Our target was the protein component of ribonuclease P from Chromatiaceae, part of the enzyme that trims the 5′ ends of precursor tRNAs. The site was a surface formed mainly by two loops and the helix near the C-terminus, and the binder was a nanobody.

The target sequence: MFAEPKRTGKSGFVVLYRYNELEQPRLGLAISKKCARRAVDRNRLKRIVRESFRIHRERLPGVDIVVLCSHGATSHPNRRLFQALEQAWASIRNTACAAS

The starting nanobody: EVQLQESGGGLVQAGGSLRLSCAASGSISSFYSTGWYRQAPGKQREVVAVIKSTGRANYVDSVKGRFTISRDNAKNTVYLQMNSLKPEDTAVYYCNVRLKSEGFQREWGKGTLVTVSS

The predicted pose of the binder on its target:
Amino acid sequence: MFAEPKRTGKSGFVVLYRYNELEQPRLGLAISKKCARRAVDRNRLKRIVRESFRIHRERLPGVDIVVLCSHGATSHPNRRLFQALEQAWASIRNTACAAS
Amino acid sequence: EVQLQESGGGLVQAGGSLRLSCAASGSISSFYSTGWYRQAPGKQREVVAVIKSTGRANYVDSVKGRFTISRDNAKNTVYLQMNSLKPEDTAVYYCNVRLKSEGFQREWGKGTLVTVSS
Repeated sequence: MFAEPKRTGKSGFVVLYRYNELEQPRLGLAISKKCARRAVDRNRLKRIVRESFRIHRERLPGVDIVVLCSHGATSHPNRRLFQALEQAWASIRNTACAAS
Repeated sequence: EVQLQESGGGLVQAGGSLRLSCAASGSISSFYSTGWYRQAPGKQREVVAVIKSTGRANYVDSVKGRFTISRDNAKNTVYLQMNSLKPEDTAVYYCNVRLKSEGFQREWGKGTLVTVSS
């Protein structure tokens, strides 16, 4: 867990992040049994997050990210979950640009 | 379109020094960051040093104390001073900028070869 991280995310994802100094985006996952009781559900959520990060990482600043799920995440279709992550990545970029 | 041109590479003996330059067609103070990356044969490209628009510089651990990134905003040029060179530093060195806004795009130079002989 980061000390005092920034927070974004929607649709059952909580995205915690902190900017790093070397322009290397890094991804961690904390998809718990509390939000996704079945292993198949946790694996589905992890797969979606990893794929979204892979597609969009080139356009991310140096940022250390942990993605958590919250209650209800597994009830959303894949399209909604991908859209939520894209919005989270955009929020991270926008915050970086405003601070610079 | 931002264009980057590296220079200053070459062959040098271990323990020697080189200074790399990267001339940019746009104002380097208006970019999110500029940096130097390197790629050794058979390896993935890795970050070496990054300097942000604020002037803050950061380095990968393997070059701390030996390499210094700096910039000259009047000349739109970023430098990498490389001291105490080791054979492990042999690589093609690339200049890079990250643009503010518009998808946070990167632009790369074509690279300059640094060879450090033992």

Residues are numbered sequentially along each chain, not by an antibody scheme. Every structure and binding effect here was computed, and none was measured in a laboratory.

At the start, the nanobody's CDR1, CDR2 and nearby framework gathered around the target's E21–Q24 loop. Its CDR3 reached across the target's E58–P61 loop to R93 and C97 on the helix. Each mutant was built on, and compared with, the best design so far, which we will call the current lead.

## Mutant 1: R98Q/G103R

Given R98Q/G103R in CDR3, the model expected improved binding. Binder R98 had formed a salt bridge with target E23 and hydrogen bonds to the backbone of E58 and L60. Glutamine kept only the L60 bond, while R103, like the glycine before it, just grazed target R59 and R93.

The neighbours adjusted. Binder K52 took up a salt bridge with E23, binder R106 gained contact with E58 and a bond to the L60 backbone, and binder Y32 lost touch with E23. That rearrangement may explain the gain, though neither mutation could be credited alone. This became the current lead.

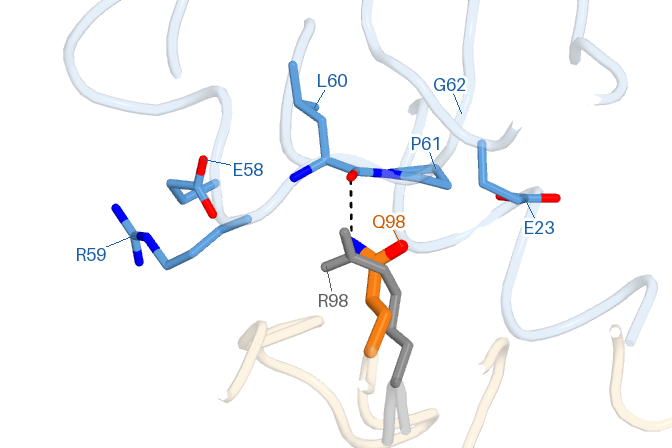
R98Q near target E23 and E58–G62, with the old side chain in gray, the new one in orange and target residues in blue. Dashes in these pictures mark polar contacts in a single prediction; the text counts only contacts that most of the models share.

## Mutant 2: K100R

From what the model said, K100R in CDR3 likely had no real effect on binding. The lysine had only brushed target C97 and S100, and arginine added a hydrogen bond to that serine. An exposed bond at the end of a chain competes with water, which may be why it brought so little. The lead kept its lysine.

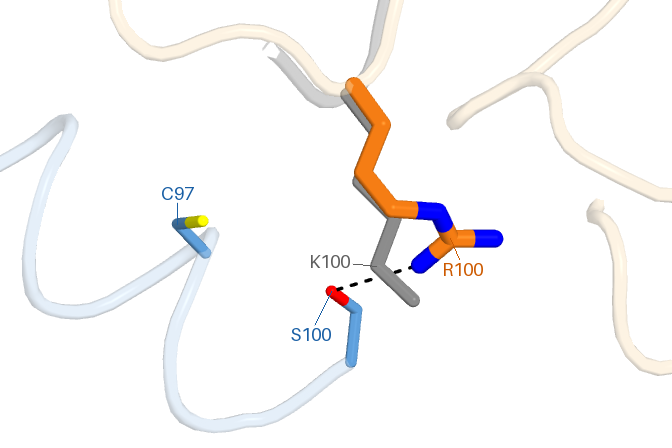
K100R beside target C97 and S100.

## Mutant 3: Y59M

With Y59M in CDR2, the binder was predicted to be on par with the current lead. Tyrosine and methionine each made only glancing contact with target L22, so this position seemed too peripheral for the swap to matter. It was not kept.

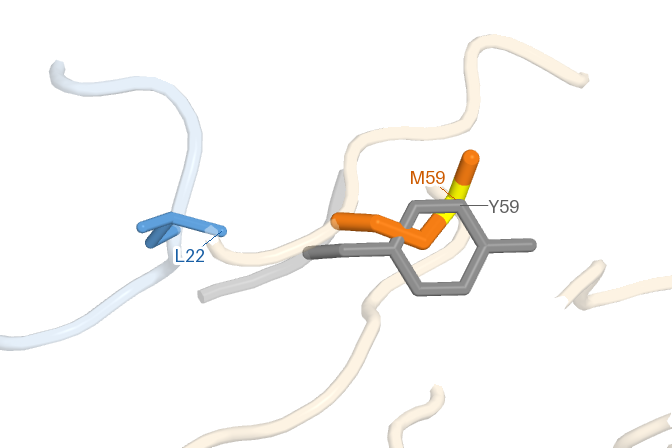
Y59M beside target L22.

## Mutant 4: F104Y

Given F104Y in CDR3, the model expected greatly diminished binding. The phenylalanine had rested against target P61, R93, A96 and C97, a largely nonpolar patch between loop and helix. With tyrosine, the model could no longer place the nanobody reliably. The only addition was a hydroxyl, so the patch probably lacked either room or a hydrogen-bonding partner for it.

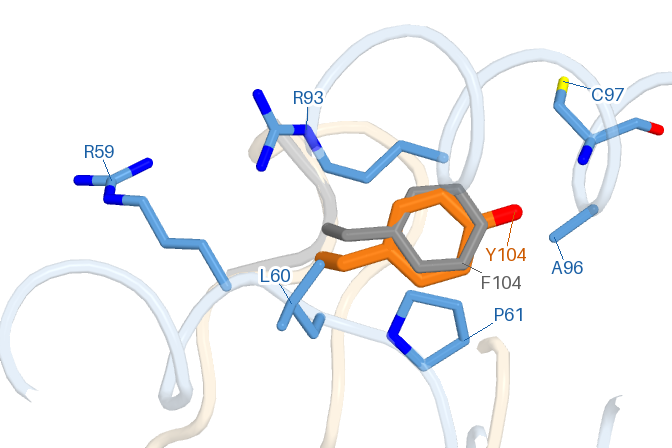
F104Y among target R59–P61, R93, A96 and C97.

## Mutant 5: F104L/R106G

By the model's account, F104L/R106G likely weakened binding severely, and no dependable complex emerged. Leucine offered a shorter, branched side chain to the patch around target P61. Glycine removed the CDR3 arginine that had lain along target E58 and hydrogen-bonded to the backbone of E23 and L60. Either change could have been responsible.

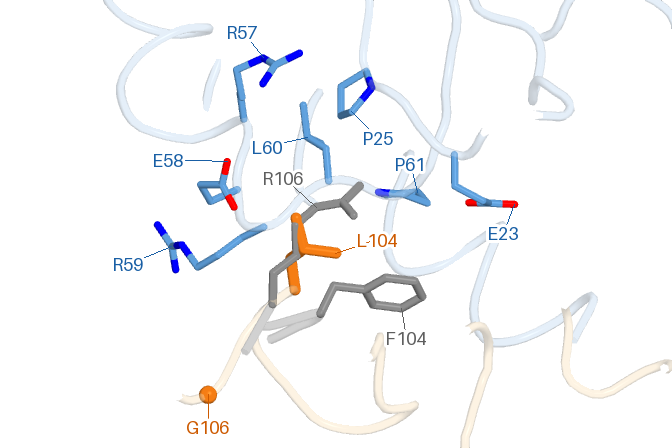
F104L/R106G laid onto the earlier design's pose, near target E23, P25 and R57–P61.

## Mutant 6: Y32N

Y32N in CDR1 gave what was predicted to be a far poorer binder than the current lead. The tyrosine had covered target P61, A96 and S100, and without it the binding position became uncertain. Asparagine is small and polar, and presumably could not replace a broad ring lying against proline and alanine.

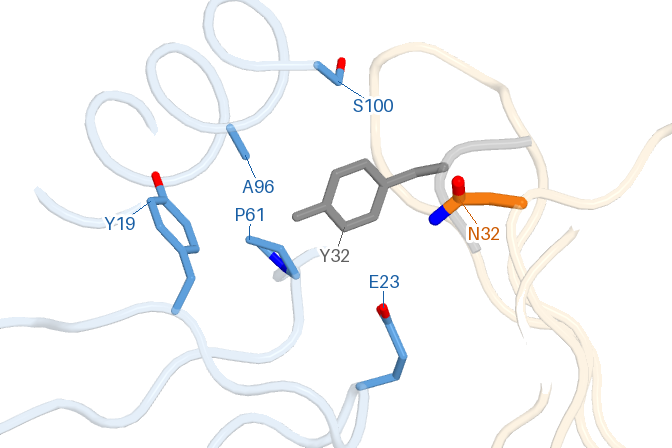
Y32N near target Y19, E23, P61, A96 and S100.

## Mutant 7: R56T/F104M

Given R56T/F104M, the model expected better binding. In the current lead, CDR2 residue R56 had no stable contact with the target, and threonine had none either. M104 met the same target residues as phenylalanine had, P61, R93, A96 and C97, and binder K100 gained a hydrogen bond to target S100.

A flexible, nonpolar methionine may have fitted the patch more comfortably than a rigid ring, but the two mutations were not separated. Both went into the new lead.

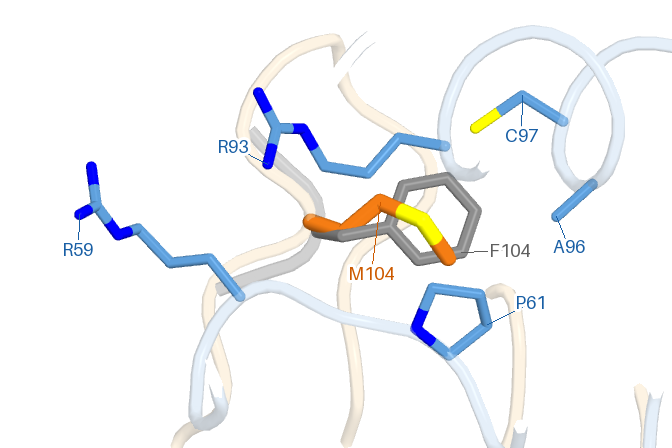
F104M among target R59, P61, R93, A96 and C97.

## Mutant 8: Y32D

According to the model, Y32D likely diminished binding drastically, leaving no trustworthy pose. Like asparagine, aspartate gave up the ring that had covered target P61, A96 and S100. Its negative charge may have been unwelcome near target E23, but the neutral amide had fared badly too, so losing the ring was the simpler explanation.

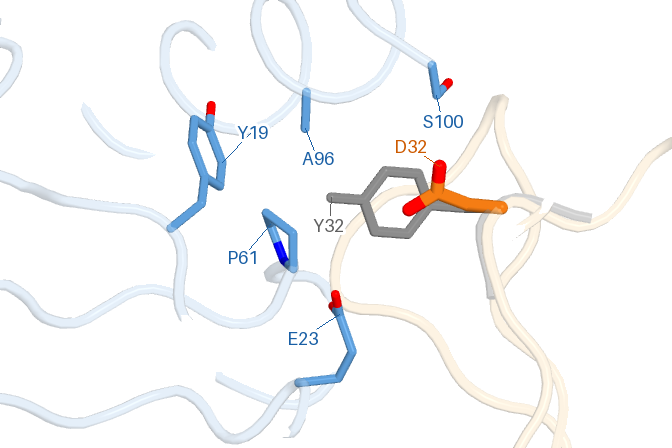
Y32D laid onto the earlier design's pose, near target Y19, E23, P61, A96 and S100.

## Mutant 9: V50A/R103K

With V50A/R103K, the nanobody was predicted to be a poorer binder than the current lead. In CDR2, V50 had touched target L22 and E23, whereas alanine reached only E23. The framework loosened too: binder V47 lost L22 and Q24, and binder Y37 lost its hydrogen bond to Q24.

In CDR3, R103 had sat close to the like charge of target R59, and lysine merely skimmed R59 and R93. The thinner packing around L22 looked the likelier cause, although neither mutation was tried alone.

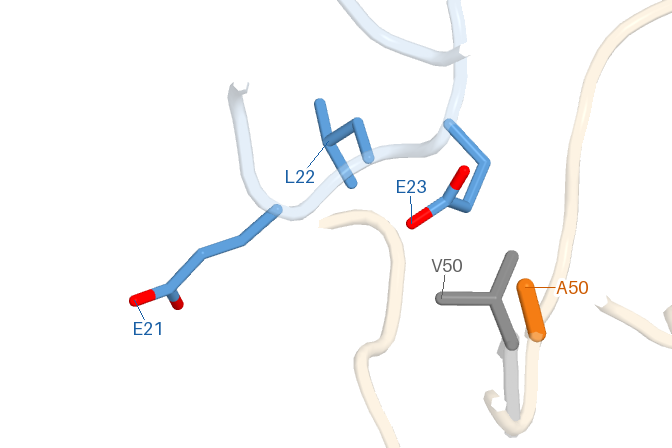
V50A beside target E21, L22 and E23.

## Mutant 10: Q98R/M104F

Given Q98R/M104F, which restored two starting residues, the model expected much weaker binding. R98 recovered its salt bridge to target E23 and its bond to the E58 backbone. F104 gained target R59 and L60 but lost A96. Binder S33 exchanged packing against E23 for a hydrogen bond, and binder R106 also formed a salt bridge to it.

Meanwhile, binder K52 lost its bridge to E23, and binder Y37 its bond to Q24. With so much gained as well as lost, the contacts did not readily explain the size of the drop. More salt bridges had not meant a better prediction.

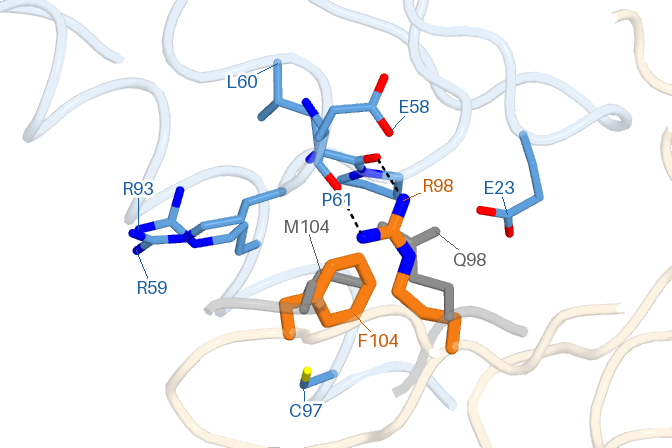
Q98R/M104F near target E23, E58–P61, R93 and C97.

## Mutant 11: S53K/R106Y

From what the model said, S53K/R106Y likely reduced binding sharply, and the complex could not be modelled with confidence. S53 in CDR2 had scarcely reached target S100, whereas R106 had linked both target loops through the backbone of E23 and L60. That made the arginine the stronger suspect, though this pair could not settle the matter.

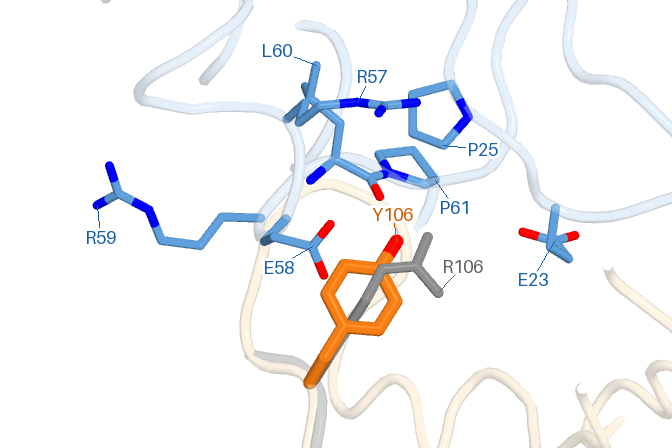
R106Y from this double mutant, laid onto the earlier design's pose near target E23, P25 and R57–P61.

## Mutant 12: R106Y

R106Y by itself made a far poorer predicted binder than the current lead, again with no reliable placement. So this mutation was sufficient without S53K. Arginine can donate hydrogen bonds to several backbone carbonyls at once, and its charge suits the neighbourhood of target E23 and E58. Tyrosine offers neither advantage.

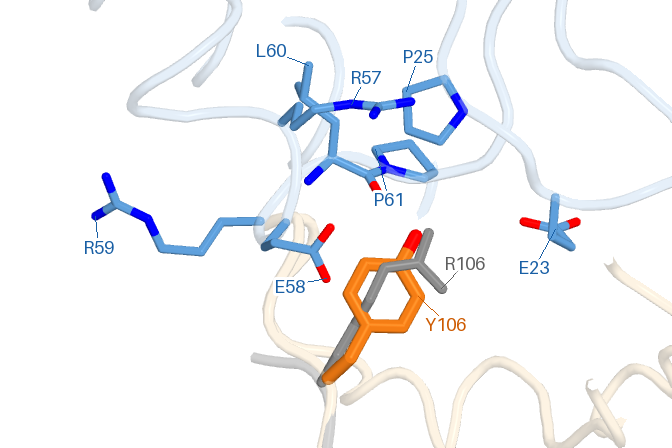
R106Y laid onto the earlier design's pose, near target E23, P25 and R57–P61.

## Mutant 13: K100M/R106M

Given K100M/R106M, the model expected a large loss of binding and found no convincing pose. Binder K100 had leaned on target S100 and hydrogen-bonded to its side chain and backbone, while R106 had bonded to both loops. Methionine is long, but its side chain cannot donate such bonds. The result fitted a need for arginine at 106, though K100M may have contributed.

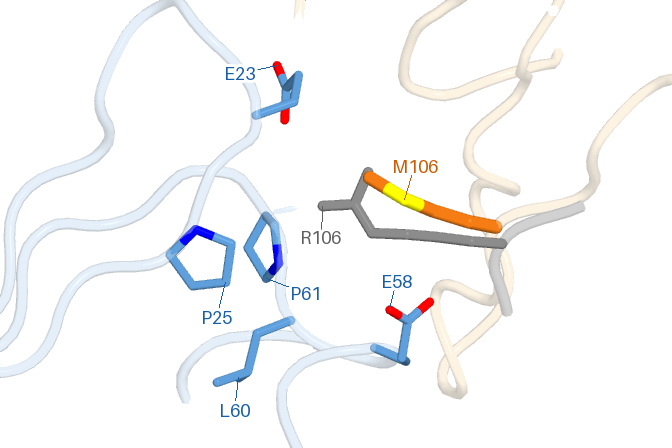
R106M near target E23, P25, E58, L60 and P61.

## Mutant 14: Q105R

By the model's reckoning, Q105R in CDR3 likely enhanced binding. The glutamine had made no lasting contact, but arginine lay against target R59. Binder E102 gained a backbone hydrogen bond to R59, and binder R103 settled against target R93, while binder K100 let go of target S100.

Both new arginine contacts brought positive charges together. Arginines can nevertheless stack their flat ends, and the closer fit may have outweighed the repulsion. This became the current lead.

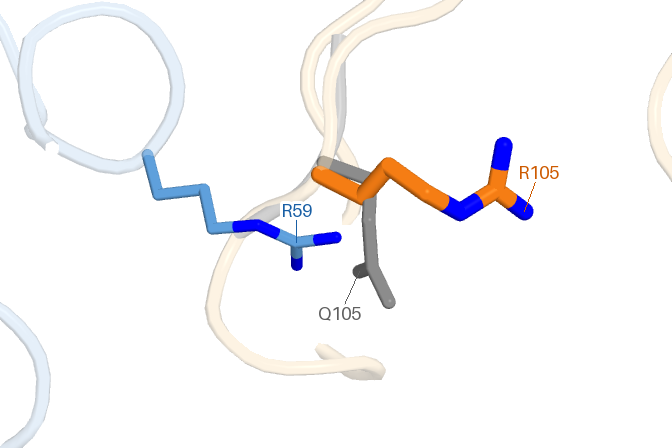
Q105R beside target R59.

## Mutant 15: Q98W

With Q98W, the nanobody was predicted to bind far more weakly than the current lead, and its position became unclear. Glutamine had hydrogen-bonded to the backbone of target L60, as arginine had before it. Both are slender and flexible, so the bulky tryptophan probably could not fit the space and still make that bond.

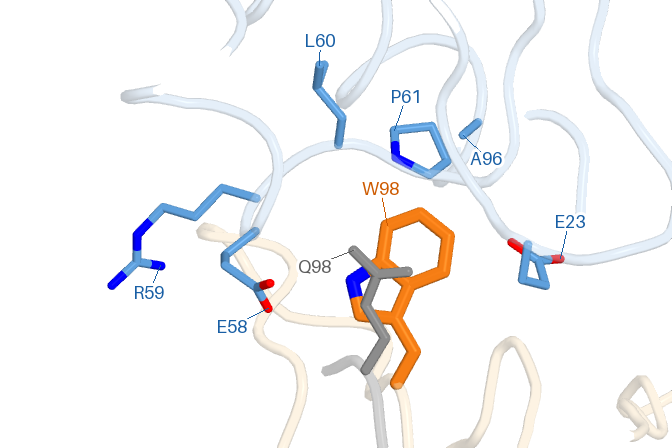
Q98W near target E23, E58–P61 and A96.

## Mutant 16: K52R/Q98E

Given K52R/Q98E, the model expected strongly diminished binding, with no credible complex. K52 in CDR2 had lain against target E23 in a salt bridge, and arginine kept the charge but changed the shape. Glutamate at 98 removed the hydrogen-bond donor for the target's L60 backbone and brought negative charge near E23 and E58. That was a plausible cause, but K52R could not be ruled out.

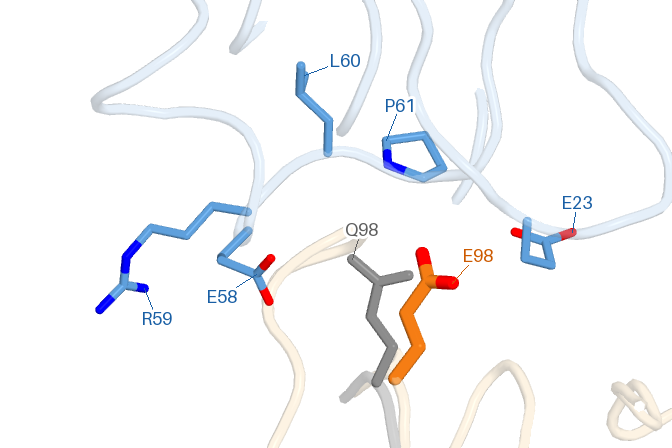
Q98E laid onto the earlier design's pose, near target E23 and E58–P61.

## What the target wanted

The best design overall was mutant 14, carrying R56T/R98Q/G103R/F104M/Q105R. It was predicted to bind far better than the starting nanobody, with a confidently modelled interface.

Its sequence: EVQLQESGGGLVQAGGSLRLSCAASGSISSFYSTGWYRQAPGKQREVVAVIKSTGTANYVDSVKGRFTISRDNAKNTVYLQMNSLKPEDTAVYYCNVQLKSERMRREWGKGTLVTVSS

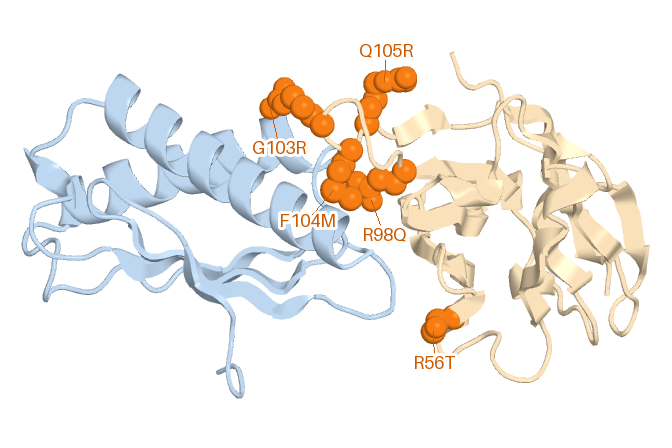
The whole final complex, with the target in pale blue, the binder in pale orange and the side chains that differ from the start as orange spheres.

The predictions favored nonpolar cover over target P61 and A96, from an aromatic ring at binder position 32 and a hydrophobic side chain at 104, methionine in the best design. For the target's loop backbones they favored hydrogen-bond donors: glutamine at binder 98 for L60, and arginine at 106, which finally bonded to E23, E58 and L60 and formed a salt bridge with E58.

Around target L22–Q24, the preferred arrangement had binder K52 paired with E23, V47 and V50 against L22, and Y37 bonded to Q24. At the edge, they favored arginine at binder 105 against target R59, despite the shared charge.

The predictions argued against small polar residues at binder 32, tyrosine at 104, tryptophan at 98 and giving up the arginine at 106. Less certainly, since these came only in pairs, they also discouraged a negative charge at 98 and a smaller side chain at 50.